# Reading a nanobody interface on a Leptospira hydrolase

Target, an alpha/beta hydrolase family protein from Leptospira interrogans: MVITEQKFVSQTANLGPNVFLTTFSYENSSHPPILLIDPVFINKKALYLGSKSGLIGVLNGNGFSVWLLHFEDYKSVNLREVGENLIPEVIAKIQKVTGKKEIFLGGVSLGGQAILNSLKAKKVPDVSKAFF

Starting nanobody (VHH): QVQLVESGGGSVQAGGSLRLSCAASGSKYRLNQMAWFRQAPGKGREGVAVIAQGIYYADAVKGRFTISQDNAKNTLYLQMNSLKPEDTAMYYCAAGLIFSPPSQSGQASVYAYWGQGTQVTVSS

Structure prediction before any mutation:
Amino acid sequence: MVITEQKFVSQTANLGPNVFLTTFSYENSSHPPILLIDPVFINKKALYLGSKSGLIGVLNGNGFSVWLLHFEDYKSVNLREVGENLIPEVIAKIQKVTGKKEIFLGGVSLGGQAILNSLKAKKVPDVSKAFF
Amino acid sequence: QVQLVESGGGSVQAGGSLRLSCAASGSKYRLNQMAWFRQAPGKGREGVAVIAQGIYYADAVKGRFTISQDNAKNTLYLQMNSLKPEDTAMYYCAAGLIFSPPSQSGQASVYAYWGQGTQVTVSS
């Protein structure tokens, strides 16, 4: 099957009532996908998307696909559950759809705690780099 | 446990129509990307139609096949019109929990869940 003239735009998957994964894909990327965790993303759209100097614009401009795990109501988020269960599940799904084994994991604000919970639980063996 | 069950296959004369259904159950999460694949004897499994944020078709079926989805029932459909002998294949329903990169959405490797398939036979 050949898909032609497809624009690359952000795509948001609904993973549950309060759980979303927004993909900022960059075709033909040779780099590991980046999974970002930001529970308060909705309040920071301008920081992420406002210009080429925004975080996602910079990462995409350097050839990384970016996968943003975010939530509608951050106050209801259980950071231990996110780190121990959700993040490993999301990584496995990204690996499946990209064919890439290696993943870079980044946390912003409360997302940093979720990442530490993932690393502490030792459930993310394919994360080769983590940043906060 | 995600289960996908296809139905609606059968035998039909060239020029005829069939409607395939795929009932999805057991998913903890929404099935955000779904597709129909087919496999003819002696060939690899190929993408036919994908429904994600957009809808995409293989060139060989554009204008003849229509993919659709019933959100309330978790059911995927493939309306197949103007069938040709070369459409003869086992048709599979496939699902993913997240979106793949768009250019890869027609690749079998990006789908985690598969049905058992339903046979479509088109005689001349």

The site spans target strands, including Q11 to L15, L21 and W67, and a helix bearing E89, K93, K96 and V97. The binder's CDR1 and CDR3 loops reach both parts, while CDR2 touches target Q11. Numbering is sequential along each chain, not by an antibody scheme.

All structures here are computer models, and every binding effect is predicted from them rather than measured. Each step mutates the reference, the best design so far, beginning with the starting nanobody.

## Step 1: R30W

Binder R30, in CDR1, only grazes target N14. What happens to binding when the binder carries R30W?

Prediction: Binding probably deteriorates.

The variant has no reliable modelled pose. The bulky ring may be hard to accommodate in this arrangement, but no contacts confirm that. The starting design remains the reference.

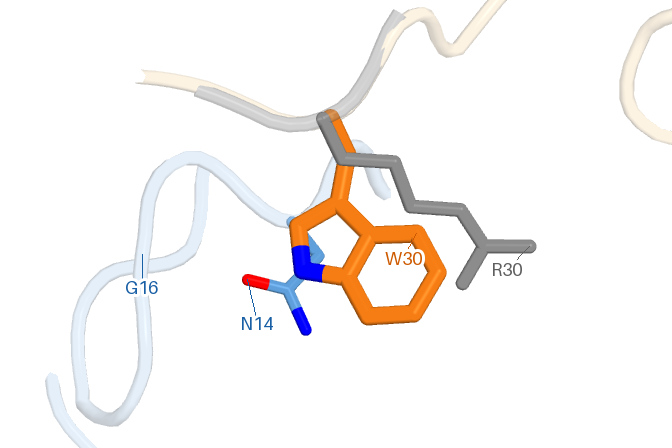
R30W beside target N14 and G16, with the old side chain gray, the new one orange and target residues blue, as in every close-up. Dashes in these pictures mark polar contacts in a single prediction; the text counts only contacts that most of the models share.

## Step 2: Y29V + Q53H

Binder Y29 rests on target L15 and hydrogen-bonds to E89, while binder Q53, in CDR2, lies against target Q11. Which way does affinity move with Y29V + Q53H?

Prediction: Downward.

The model cannot place this variant confidently. Valine lacks tyrosine's reach and hydroxyl, a plausible cost, although histidine could also be responsible. Neither mutation is kept.

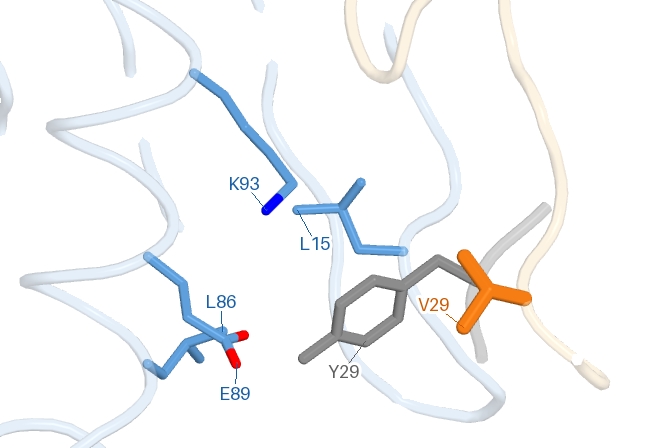
Y29V laid onto the earlier pose, with target L15, L86, E89 and K93.

## Step 3: V110L

Binder V110, in CDR3, packs against target V97. Does V110L weaken or strengthen binding?

Prediction: It weakens binding.

No dependable pose emerges. Leucine is also hydrophobic but is longer and branches differently, so it may fit less well against the helix. V110 stays.

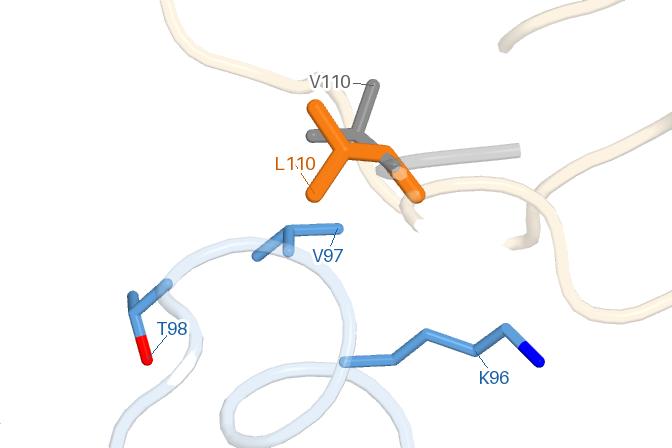
V110L near target K96, V97 and T98.

## Step 4: I98T + S105G

In CDR3, I98 nestles among target L21, W67, K93, I94 and V97, while binder S105 has no lasting contact. What happens to binding with I98T + S105G?

Prediction: Binding probably deteriorates.

The pose is uncertain. Threonine would bring a hydroxyl into a largely nonpolar patch, and glycine could loosen the loop. Their effects cannot be separated, and both are dropped.

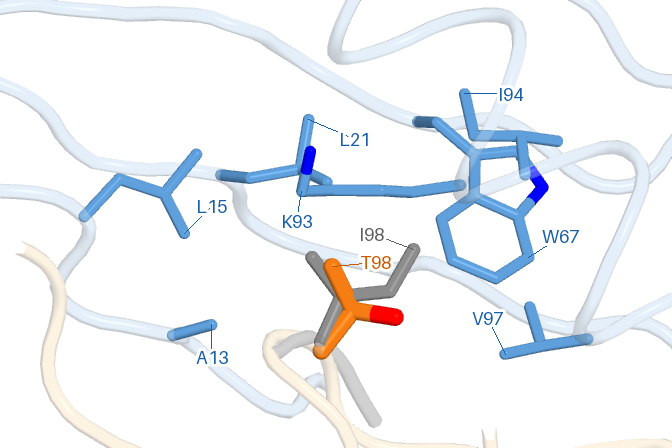
I98T laid onto the earlier pose, among target residues including L21, W67, K93, I94 and V97.

## Step 5: F99P + S103W

Binder F99 covers target Q11, T12 and A13, and binder S103 hydrogen-bonds to E27 in a target loop. In which direction does affinity move with F99P + S103W?

Prediction: Upward.

The binder shifts on the target. P99 touches only A13, and W103 brushes target K7. In CDR1, K28 now meets target E81, Y29 switches its hydrogen bond from target E89 to E81, and R30 forms a backbone-to-backbone hydrogen bond with target L15. Binder L97 loses contact with target K93, and I98 with target W67.

Proline may stiffen CDR3 in a shape that seats CDR1 better, but neither mutation can be credited alone. The pair enters the reference.

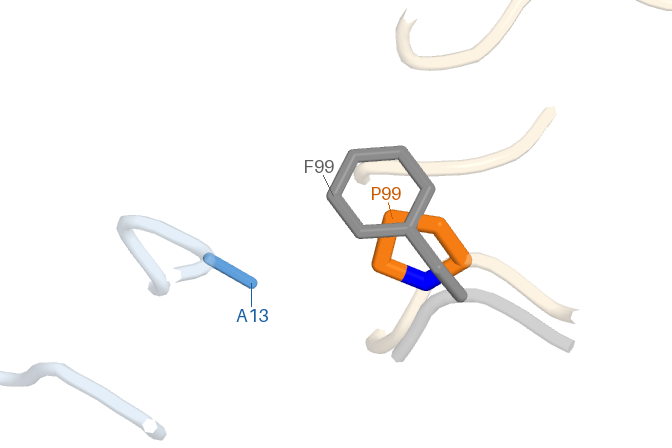
F99P beside target A13, with the old binder laid onto the new pose.

## Step 6: R30G + S100V

Binder R30 now packs against target L15 as well as bonding to its backbone, and binder S100 hydrogen-bonds to target K93. Does R30G + S100V weaken or strengthen binding?

Prediction: It weakens binding greatly.

The model finds no convincing placement. Glycine removes side-chain packing and frees the backbone, while valine has no hydroxyl to offer the lysine. Either or both could matter, and the reference is unchanged.

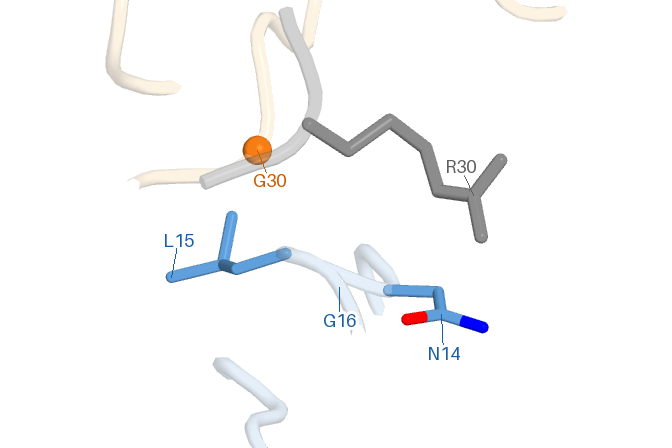
R30G laid onto the earlier pose, with target N14, L15 and G16.

## Step 7: Q104N

Binder Q104 leans on target V97 and hydrogen-bonds to its backbone. What happens to binding when the binder carries Q104N?

Prediction: Binding probably improves.

N104 keeps the hydrogen bond but gives up the packing. Binder W103 gains contact with target F8 and S25, and binder Q33 bonds to target K93. The shorter amide may let the loop settle closer to the strands. Q104N is carried forward.

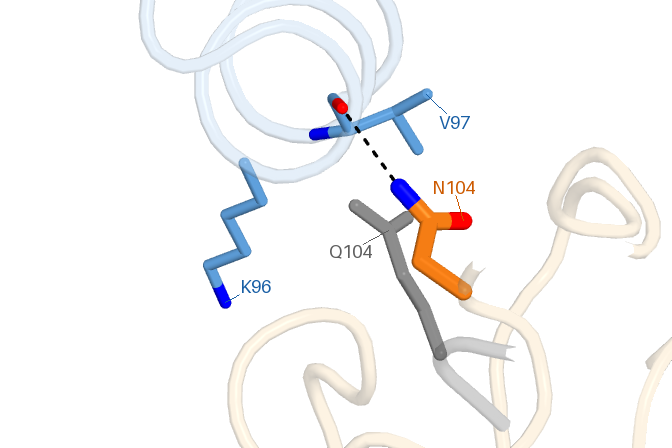
Q104N beside target K96 and V97.

## Step 8: G96D

Binder G96, in CDR3, makes no persistent target contact. Which way does affinity move with G96D?

Prediction: Upward.

D96 packs against target K93 and forms a salt bridge with it. That attraction seems to outweigh both the nearby negative charge of target E89 and the loss of hydrogen bonds from binder Q33 to target K93 and binder N104 to target V97. G96D joins the reference.

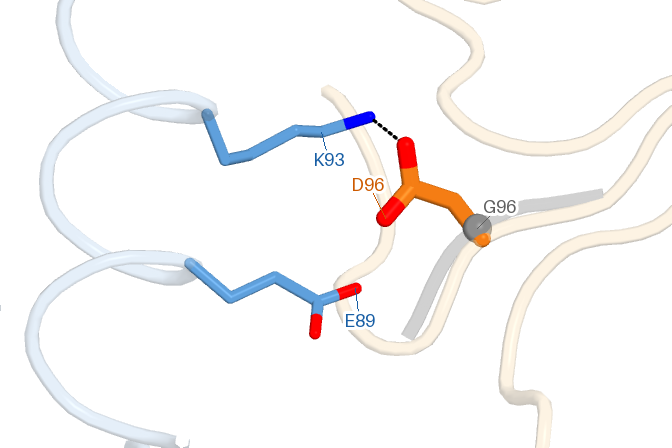
G96D with target E89 and K93.

## Step 9: R30W

In the current reference, binder R30 lies along target N14 and L15, with its backbone bonded to that of L15. Does R30W weaken or strengthen binding here?

Prediction: Neither; binding holds steady.

W30 preserves those contacts and extends to target G16 and P17. Binder Y29 reaches target V19, and N104 regains its hydrogen bond, yet the additions bring no clear predicted gain. The contrast with step 1 suggests that the shifted pose makes room for the ring. R30 is retained.

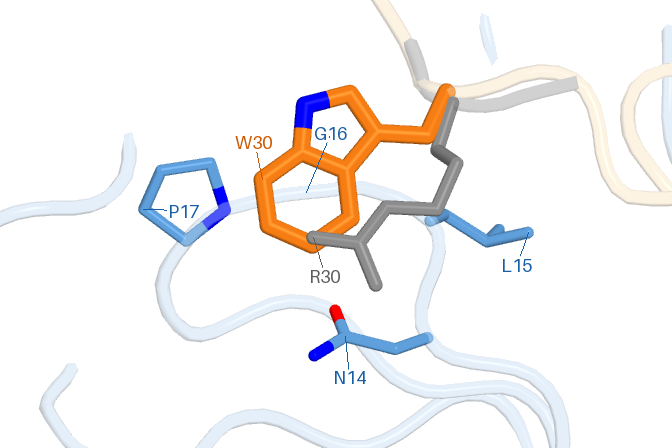
R30W along target N14, L15, G16 and P17.

## Step 10: S100Y

Binder S100 hydrogen-bonds to target K93. What happens to binding with S100Y?

Prediction: Binding probably deteriorates sharply.

No trustworthy pose results. Tyrosine has a hydroxyl too, but holds it at the far end of a large ring. Together with the valine in step 6, this suggests that the position needs a side chain both small and polar. Serine stays.

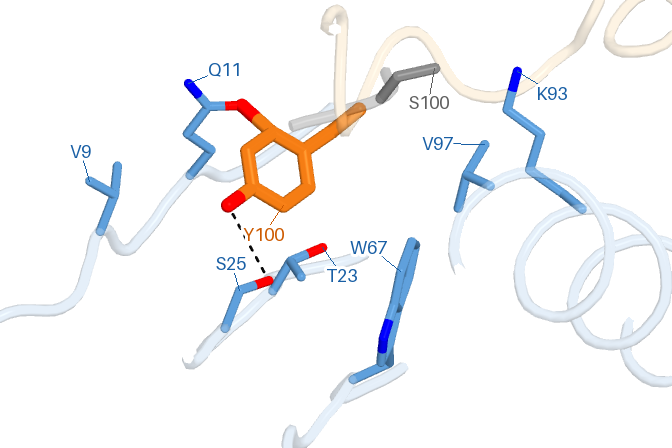
S100Y among target residues including V9, Q11, W67, K93 and V97.

## Step 11: K28H

Binder K28 packs against target E81 and forms a salt bridge with it. In which direction does affinity move with K28H?

Prediction: Nowhere; it stays about the same.

H28 keeps the packing without the salt bridge. The charge pair may contribute little, as is common when water competes for both partners. The reference keeps K28.

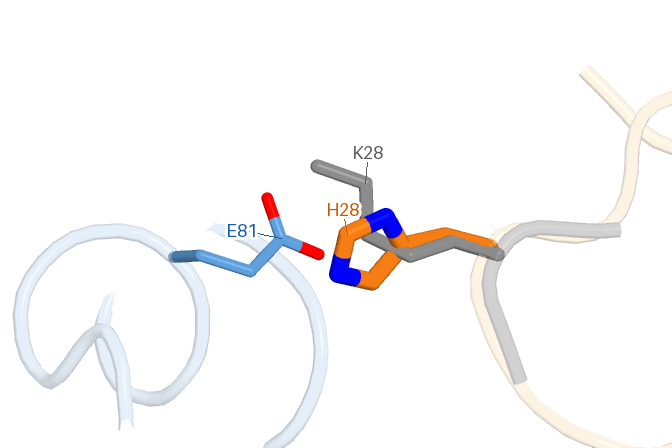
K28H beside target E81.

## Step 12: S109E

Binder S109, in CDR3, makes only glancing contact with target K96. Does S109E weaken or strengthen binding?

Prediction: Neither; there is little change.

E109 is just as loosely associated with K96, and no salt bridge forms. Opposite charges apparently need closer positioning to help. The mutation is not adopted.

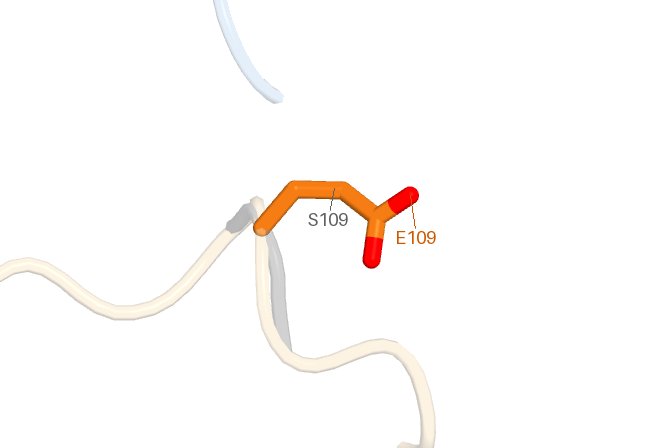
S109E, with no target residue close enough to be drawn.

## Step 13: R30W + S105R

Binder R30 runs beside target N14 and L15, while binder S105 has no regular partner on the target. What happens to binding with R30W + S105R?

Prediction: Binding probably stays level.

W30 again keeps the backbone bond and spreads onto target G16 and P17, while R105 just skims target Q11. Since R30W alone is predicted to be neutral, the arginine seems to add little. Neither is kept.

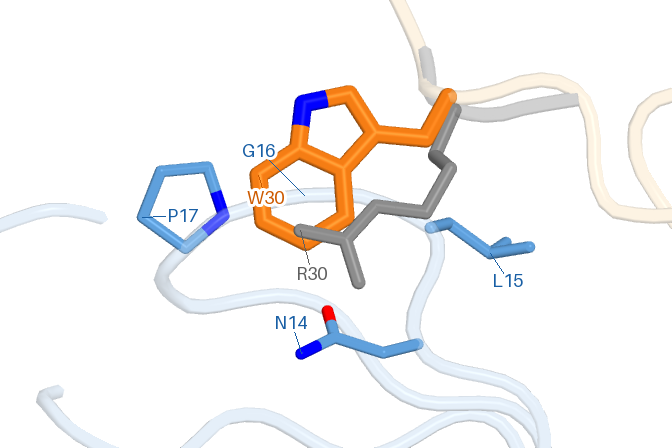
R30W from this pair, with target N14, L15, G16 and P17.

## Step 14: K28H + R30W

Binder K28 pairs with target E81, and binder R30 contacts target N14 and L15. Which way does affinity move with K28H + R30W?

Prediction: It stays roughly where it is.

H28 packs on target E81 without a salt bridge, W30 adds target G16 and P17, and binder Y29 reaches target V19. Neither positive charge appears essential, provided packing and the backbone bond to L15 survive. The reference stands.

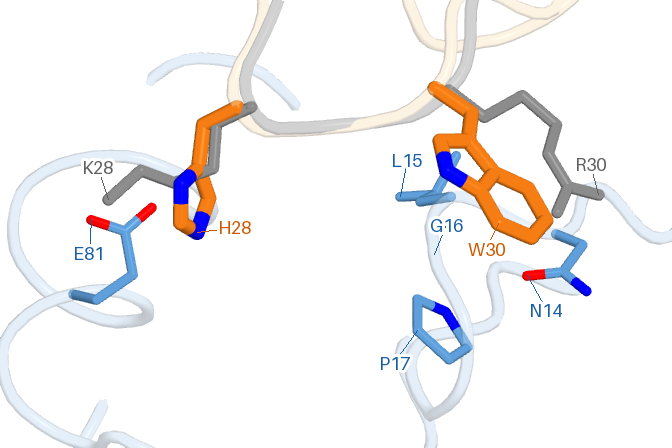
K28H + R30W with target E81 and N14 to P17.

## Step 15: P101V

Binder P101, in CDR3, sits against target V97. Does P101V weaken or strengthen binding?

Prediction: It weakens binding.

V101 touches both target V9 and V97. Binder S100 gains a backbone hydrogen bond to target Q11, and N104 bonds to the backbone of target V97, while W103 loses target S25. These mostly added contacts do not explain the result; proline's restraint on the loop may matter more. P101 stays.

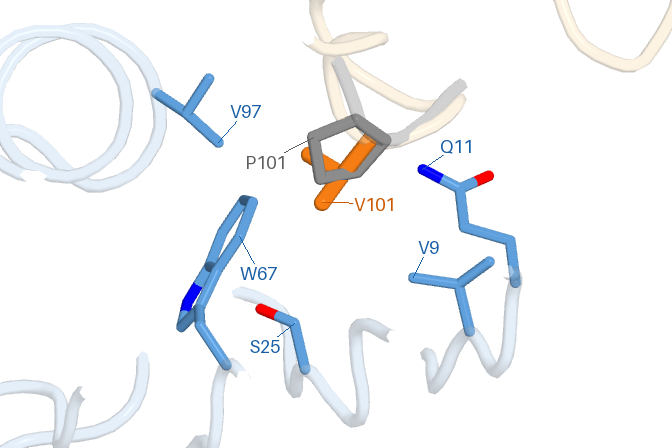
P101V with target V9, Q11, S25, W67 and V97.

## Step 16: A52S

Binder A52, in CDR2, has no sustained contact with the target. What happens to binding with A52S?

Prediction: Binding probably stays level.

S52 finds no target partner either, so this small change seems to leave the interface undisturbed. The reference keeps alanine.

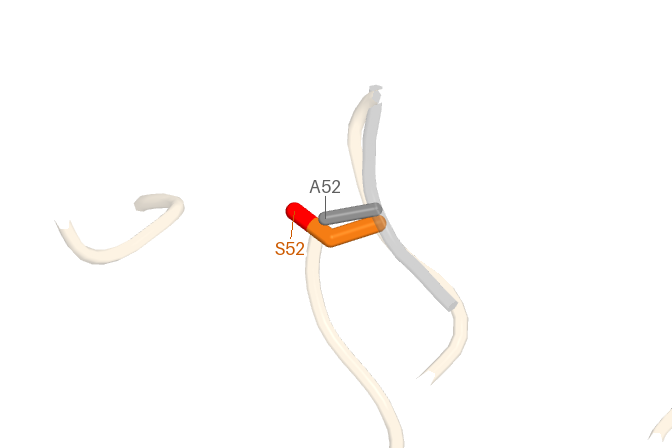
A52S, with no target residue near enough to be drawn.

## Step 17: Y113I

Binder Y113, late in CDR3, packs against target E89 and hydrogen-bonds to it. In which direction does affinity move with Y113I?

Prediction: Downward.

I113 has no steady hold on the target. Binder D96 is also no longer close to E89, but any relief from repulsion seems too small to replace tyrosine's ring and hydroxyl. Y113 is retained.

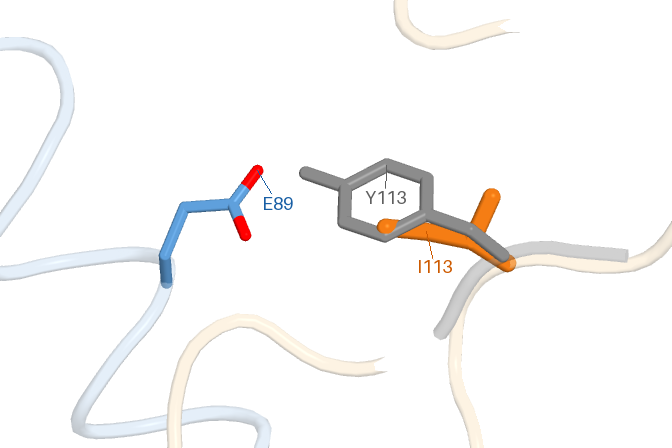
Y113I beside target E89.

## Step 18: P101K

Binder P101 rests on target V97. Does P101K weaken or strengthen binding?

Prediction: It weakens binding markedly.

K101 makes no lasting target contact. Binder N32 loses its packing on target A13, Q53 loses its hydrogen bond to the backbone of target T12, and D96 moves away from target E89. Binder Y111 gains a backbone hydrogen bond to target K96.

Like valine, lysine removes proline's restraint. It also puts a charge beside a nonpolar surface, which may explain the larger predicted loss. The mutation is discarded.

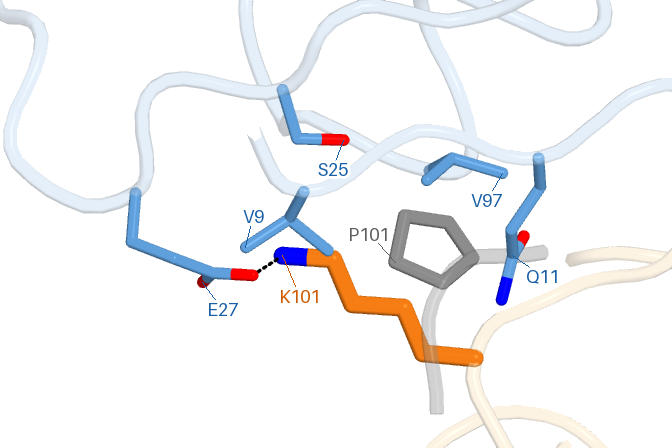
P101K with target V9, Q11, S25, E27 and V97.

## The best design

The best design is the reference from step 8, carrying G96D + F99P + S103W + Q104N. Its interface is modelled with confidence, and it is predicted to bind far better than the starting nanobody.

Final sequence: QVQLVESGGGSVQAGGSLRLSCAASGSKYRLNQMAWFRQAPGKGREGVAVIAQGIYYADAVKGRFTISQDNAKNTLYLQMNSLKPEDTAMYYCAADLIPSPPWNSGQASVYAYWGQGTQVTVSS

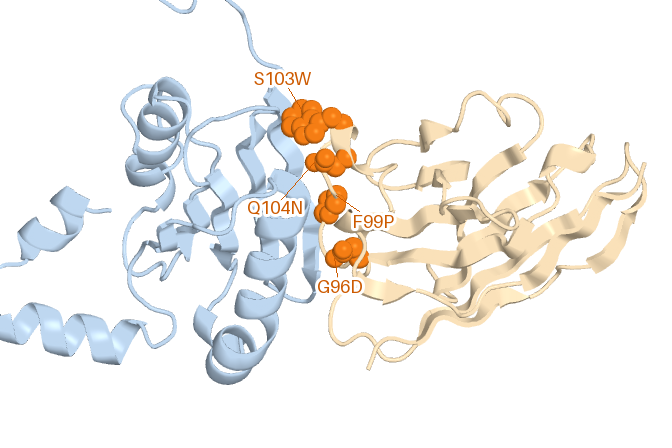
The whole final complex, with the target pale blue, the binder pale orange and side chains that differ from the start shown as orange spheres.

## What this target wants

The predictions favor a CDR3 that bridges the target's helix and strands. On the helix, target K93 is central, with a salt bridge to binder D96, a hydrogen bond to the small polar S100, and backbone hydrogen bonds to I98 and V110. Target E89 suits the ring and hydroxyl of binder Y113. Target V97 is covered by compact side chains at binder P101, N104 and V110.

Toward the strands, the models favor hydrophobic I98 against target L21, W67 and V90, and P99 over target A13 combined with W103 across target K7, V9 and S25 to E27. The evidence for I98, P99 and W103 comes only from paired mutations.

In CDR1, the favored pose has Y29 against target L15, E81 and L86, while binder positions 30 and 32 hydrogen-bond to the target's strand backbone. Within that pose, position 28 tolerates lysine or histidine, and position 30 arginine or tryptophan.

The predictions argue against bulk at binder position 100, replacing P101 with valine or especially lysine, lengthening V110 to leucine, and exchanging Y113 for isoleucine. They show no clear benefit from the charged or polar substitutions tried at the peripheral positions 52, 105 and 109.